# A minibinder interface on phosphopantetheine adenylyltransferase

The target is phosphopantetheine adenylyltransferase from Planctomycetota.

Target sequence: MTLNSSHTDAGGLSHSIAVYTGSFDPVTLGHLHIIERASKLFDTLVVGIGINADKKSLFNPEERIELVQTISNHLPNVRVQTFDGLAVDFVRSLGAGVMVRGIRPLTDIAGEFTMMMANRQLDADIETVFLMADERFAHVSSSLLKQIAALSENDDHLAKFVPRPIIPSLRAKLAAPSV

Starting binder sequence: SITRAEAIQFLRNRAEALMRGDNGQDDEAFVNVLMFFGLDEDTAEQFVIDYKKHPELLLRVAEQLEAQQ

All structures and binding outcomes described here come from computation, not measurement.

## Contacts along the binder's three interface helices

The first mutant combines E45R and Q68N, and its predicted affinity is lower than that of the starting design, which remains the incumbent. In the original binder, Glu45 hydrogen-bonds to the target's Ser23 and forms a salt bridge with Lys55, while Gln68 hydrogen-bonds to Thr114. The mutant has no reliable modelled placement. Arginine may be repelled by Lys55, and the shorter asparagine may not reach Thr114.

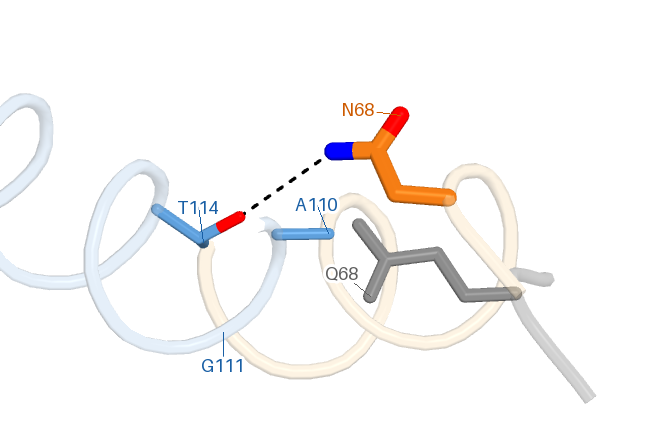
Q68N near the target's Ala110, Gly111 and Thr114, with the old side chain gray, the new one orange and target residues blue. Each close-up shows one of several predicted models, with close polar atoms joined by dashes; the description keeps to bonds found in a majority of the models.

Together, L34E and L57F are predicted to weaken binding. The binder's Leu34 ordinarily rests against the target's Met115, and its Leu57 against Ala118, Asn119 and Leu122. No dependable complex emerges for the mutant. A charge beside methionine could be costly, as could a rigid ring in a space fitted to leucine.

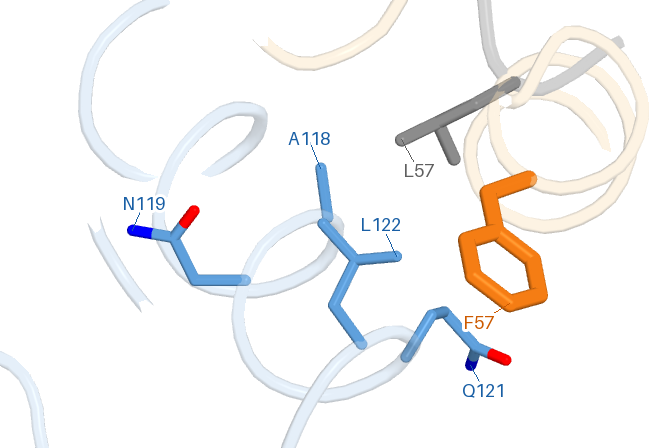
L57F with the target's Ala118, Asn119, Gln121 and Leu122.

With D27N, M35L, F37L and E41D, predicted affinity is lower. Asparagine would relieve the like-charge pairing of binder Asp27 with target Asp54. The other mutations alter residues with useful contacts: Met35 bonds through its backbone to the target's Arg104, Phe37 lies against Met115 and shares a backbone hydrogen bond with Glu112, and Glu41 bonds to Ser142. The mutant's position on the target is uncertain, so the cause stays unresolved.

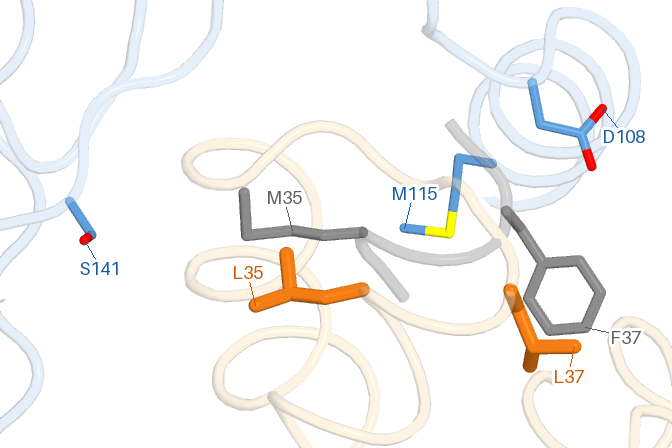
F37L and M35L with the target's Asp108, Met115 and Ser141.

## Helix 3 and the loop before it

The pair F47Y and D50M is predicted to boost binding greatly, and this mutant becomes the incumbent. In the binder's helix 3, Phe47 sat among the target's Arg101, Met115, Met116 and Asn119. Tyrosine keeps the packing against Arg101 and Met115 and adds a hydrogen bond to Arg101. At binder position 50, methionine trades aspartate's hydrogen bond to Asn119 for packing across Leu86, Asn119 and Leu122.

Both substitutions plausibly suit their surroundings, one placing a hydroxyl by a charged group and the other removing a charge from among leucines. Their contributions cannot be separated.

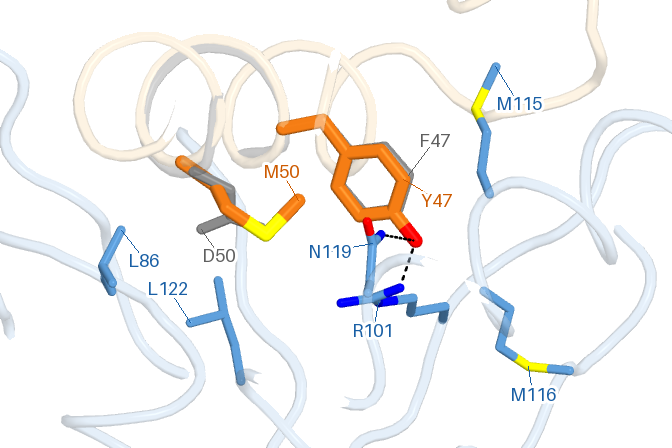
F47Y and D50M among the target's Leu86, Arg101, Met115, Met116, Asn119 and Leu122.

Combining L39P with E45W is predicted to diminish binding. In the binder's loop, proline retains leucine's contact with the target's Glu112, reaches Met115 and makes a backbone hydrogen bond to Arg104. Trp45 leans against the target's Lys55 but gives up glutamate's salt bridge to it and the hydrogen bond to Ser23. Those polar losses may outweigh the added packing, and neither mutation is kept.

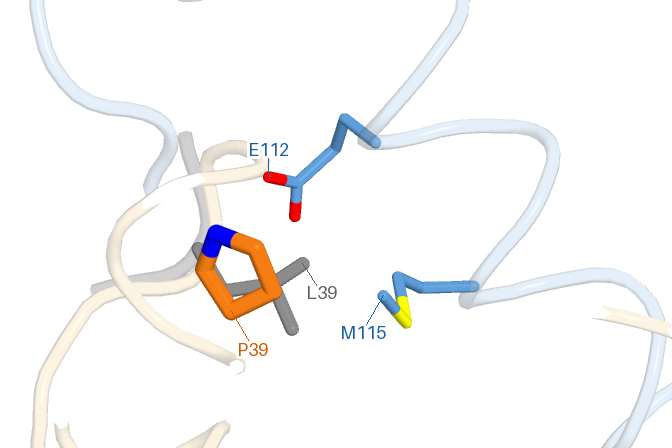
L39P beside the target's Glu112 and Met115.

When L39P is paired with Q46D, predicted affinity is higher, and both mutations enter the incumbent. The binder's Pro39 again meets the target's Glu112 and Met115. Its Gln46 only grazed the target, whereas Asp46 hydrogen-bonds to Thr21, sits against Ala87 and forms a salt bridge with Arg101. Since proline appears in both this mutant and the previous one, the contrast probably comes from gaining Asp46, keeping Glu45, or both.

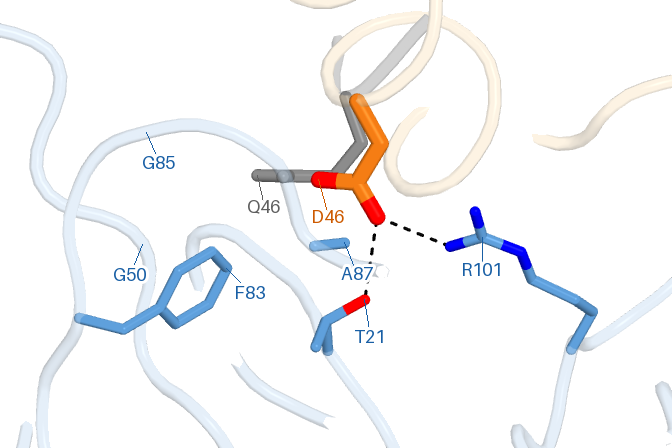
Q46D with the target's Thr21, Gly50, Phe83, Gly85, Ala87 and Arg101.

A mutant carrying D27W, T43N, I49V and Y51F is predicted to strengthen binding and takes over as the incumbent. Binder Trp27 replaces a charge close to the target's Asp54 with a broad ring lying against Asn52, Asp54 and Lys55. Where the binder's Thr43 simply touched Arg101, Asn43 hydrogen-bonds to Arg101, Glu112 and the backbone of Gly102. An amide both donates and accepts hydrogen bonds, which should suit a site between opposite charges.

The binder's Val49 contacts the target's Gly85 and Leu86, where isoleucine met Asn52 and Gly85. Phe51 loses tyrosine's bond to Asn119 and settles on Met115, while the binder's Tyr47 now bonds to Glu112. The predicted gain belongs to the set as a whole.

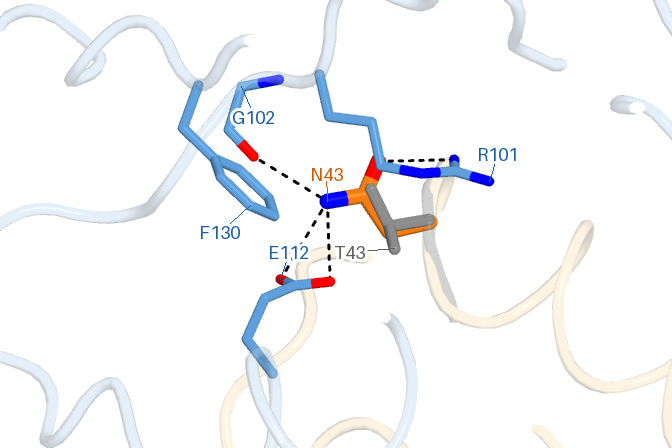
T43N with the target's Arg101, Gly102, Glu112 and Phe130.

## Around the target's Thr21 and Arg101

Introducing F37Y and D46R leaves predicted affinity lower than the incumbent's. Binder Tyr37 rests on the target's Met115 just as phenylalanine did. Arg46, however, only brushes its surroundings, losing aspartate's hydrogen bond to Thr21 and salt bridge with Arg101. Placing a positive side chain near the target's arginine is the likelier liability.

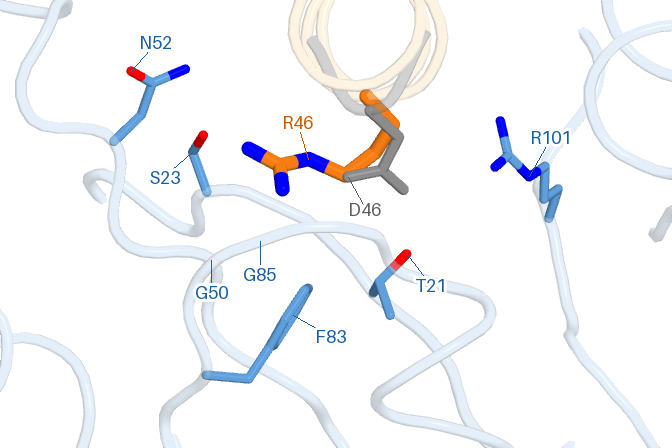
D46R with the target's Thr21, Ser23, Gly50, Asn52, Phe83, Gly85 and Arg101.

D46T and H54I together are predicted to weaken binding severely. In the incumbent, Asp46 engages the target's Thr21 and Arg101, and His54 lies against Leu122. The mutant cannot be placed with confidence, so its own contacts are unknown. Neutral threonine could not preserve the salt bridge, although isoleucine in the binder's loop may also contribute.

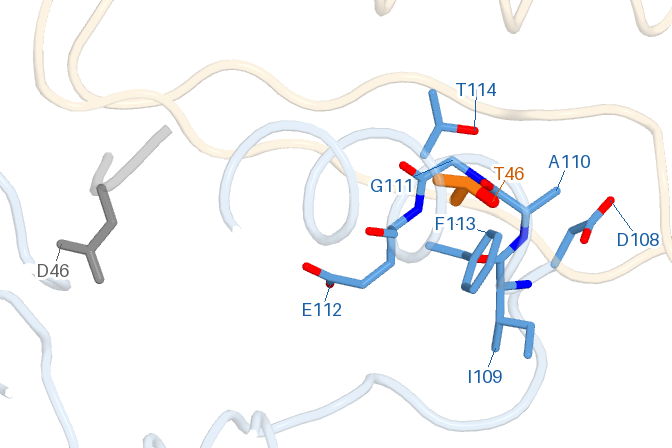
D46T, overlaid on the earlier design's pose, with the target's Asp108, Ile109, Ala110, Gly111, Glu112, Phe113 and Thr114.

For the combination W27D, D46E, Y47L and R60E, predicted affinity is lower. Binder Asp27 has no lasting contact to replace tryptophan's packing. Glu46 bonds to the target's Thr21 and the backbone of Gly22 but lacks the salt bridge to Arg101, suggesting that length matters here as well as charge. Leu47 keeps the Met115 contact while losing tyrosine's contacts with Arg101 and Glu112. Binder position 60 bonds to the target's Gln121 with either charge.

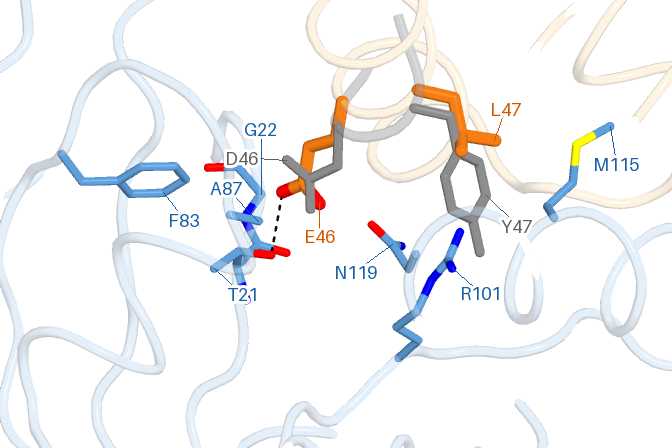
D46E and Y47L with the target's Thr21, Gly22, Phe83, Ala87, Arg101, Met115 and Asn119.

## The target's glycine-bearing loops and Met115 surface

The mutations E45D and F51I are jointly predicted to diminish binding. Binder Asp45 preserves glutamate's interactions with the target's Ser23 and Lys55. Ile51 scarcely reaches Met115, and the binder's Phe37 and Pro39 also lose contact with that residue, though Val61 gains it. Poorer coverage of the methionine is a reasonable explanation, but neither mutation is tested alone.

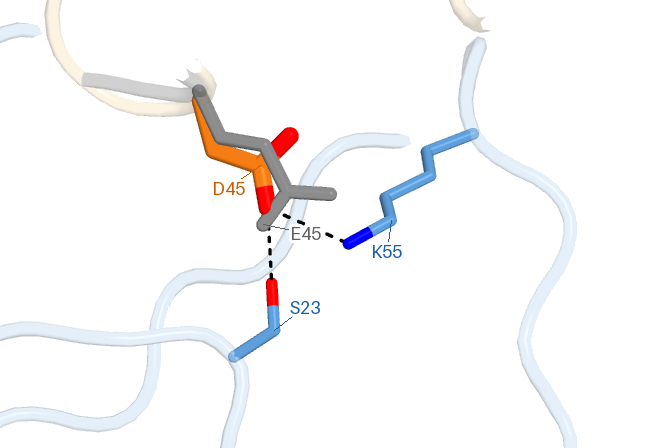
E45D beside the target's Ser23 and Lys55.

With L34K and V49L, predicted affinity is much lower. The incumbent's Leu34 covers part of the target's Met115, and its Val49 fits against Gly85 and Leu86. Modelling yields no trustworthy arrangement for the mutant. As with the earlier L34E, a charge may be unwelcome beside Met115, while leucine at position 49 could crowd the target's loop.

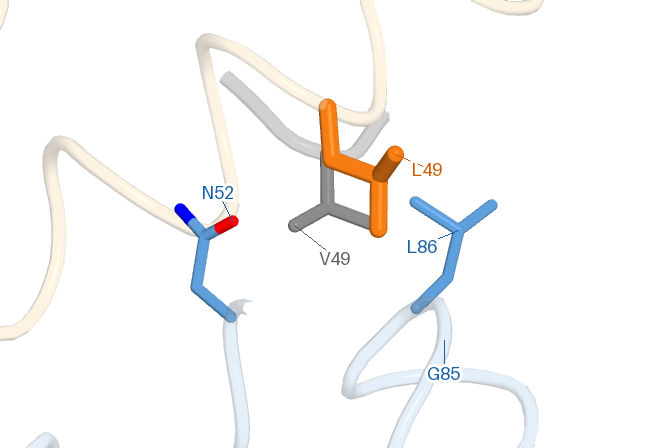
V49L with the target's Asn52, Gly85 and Leu86.

M35Q and D42N leave predicted binding essentially unchanged, and the incumbent stays. Binder position 35 bonds to the target's Arg104 through its backbone, which glutamine does equally well. Asn42 retains aspartate's contacts with the target's Gly22 and His31, and exchanges a hydrogen bond to the Ser23 backbone for one to the Thr21 backbone. Hydrogen bonding seems to matter more than charge at this position.

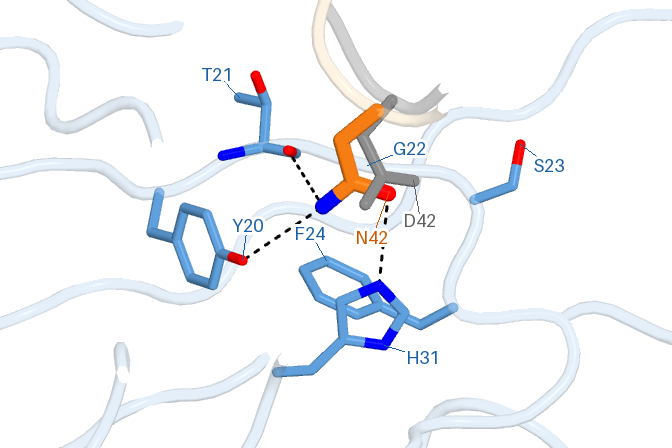
D42N with the target's Tyr20, Thr21, Gly22, Ser23, Phe24 and His31.

The set W27D, P39L, N43D and Q64E is predicted to weaken binding sharply. Binder Asp27 again makes no persistent contact, and Leu39 keeps proline's packing but not its backbone bond to the target's Arg104. Binder position 64 still rests on Thr114.

The binder's Asp43 gains a salt bridge with the target's Arg101, but it brings a negative charge close to Glu112 and loses asparagine's hydrogen bonds to Glu112 and Gly102. The bond from binder Tyr47 to Glu112 disappears too. A new salt bridge may be poor compensation for a disrupted network, though the other mutations could share the cost.

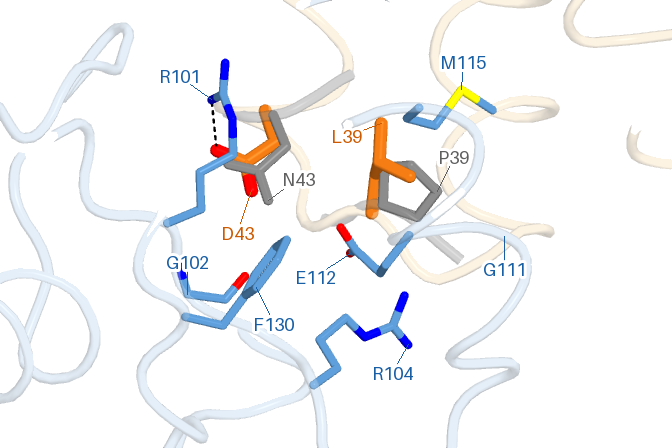
N43D and P39L with the target's Arg101, Gly102, Arg104, Gly111, Glu112, Met115 and Phe130.

Pairing F51Y with Q68K is predicted to diminish binding. Binder Tyr51 keeps phenylalanine's packing on the target's Met115, bonds to that residue's backbone and also contacts Ala118. Lys68 gives up glutamine's hydrogen bond to Thr114 and only skims Ala110. That lost bond may explain the result, consistent with the earlier mutant containing Q68N, although neither isolates the position.

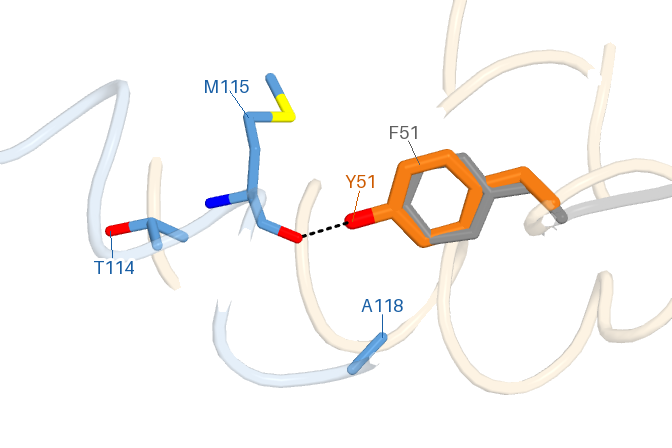
F51Y with the target's Thr114, Met115 and Ala118.

## What the target asks of a binder

The best design overall carries D27W, L39P, T43N, Q46D, F47Y, I49V, D50M and Y51F. Its interface is modelled with confidence, and its predicted affinity is much higher than that of the starting binder.

Final binder sequence: SITRAEAIQFLRNRAEALMRGDNGQDWEAFVNVLMFFGPDEDNAEDYVVMFKKHPELLLRVAEQLEAQQ

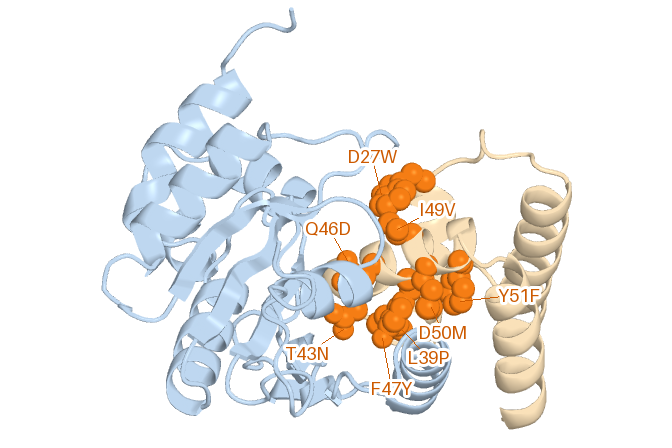
The final complex, with the target pale blue, the binder pale orange and side chains that differ from the start shown as orange spheres.

The predictions favor a helix 3 that matches the target's polar groups closely. Around the target's Arg101 and Glu112, this means a neutral amide at binder position 43, a short acid at 46 and tyrosine at 47. An acid at 45 complements the target's Lys55, while position 42 appears to accept aspartate or asparagine.

They also favor nonpolar cover around this core: binder Leu34, Phe37, Pro39 and Phe51 on the target's Met115, Met50 and Leu57 by Leu122, Val49 against Gly85 and Leu86, and Trp27 beside Asp54 and Lys55. The binder's Gln68 adds a hydrogen bond to Thr114.

The changes to avoid, judging from the predictions, are a charge at binder position 34, an acid at 27 or 43, loss of the acid at 45, replacement of Asp46 or Gln68, and nonaromatic residues at 47 or 51. Because every mutant combines mutations, these preferences for individual positions remain inferences.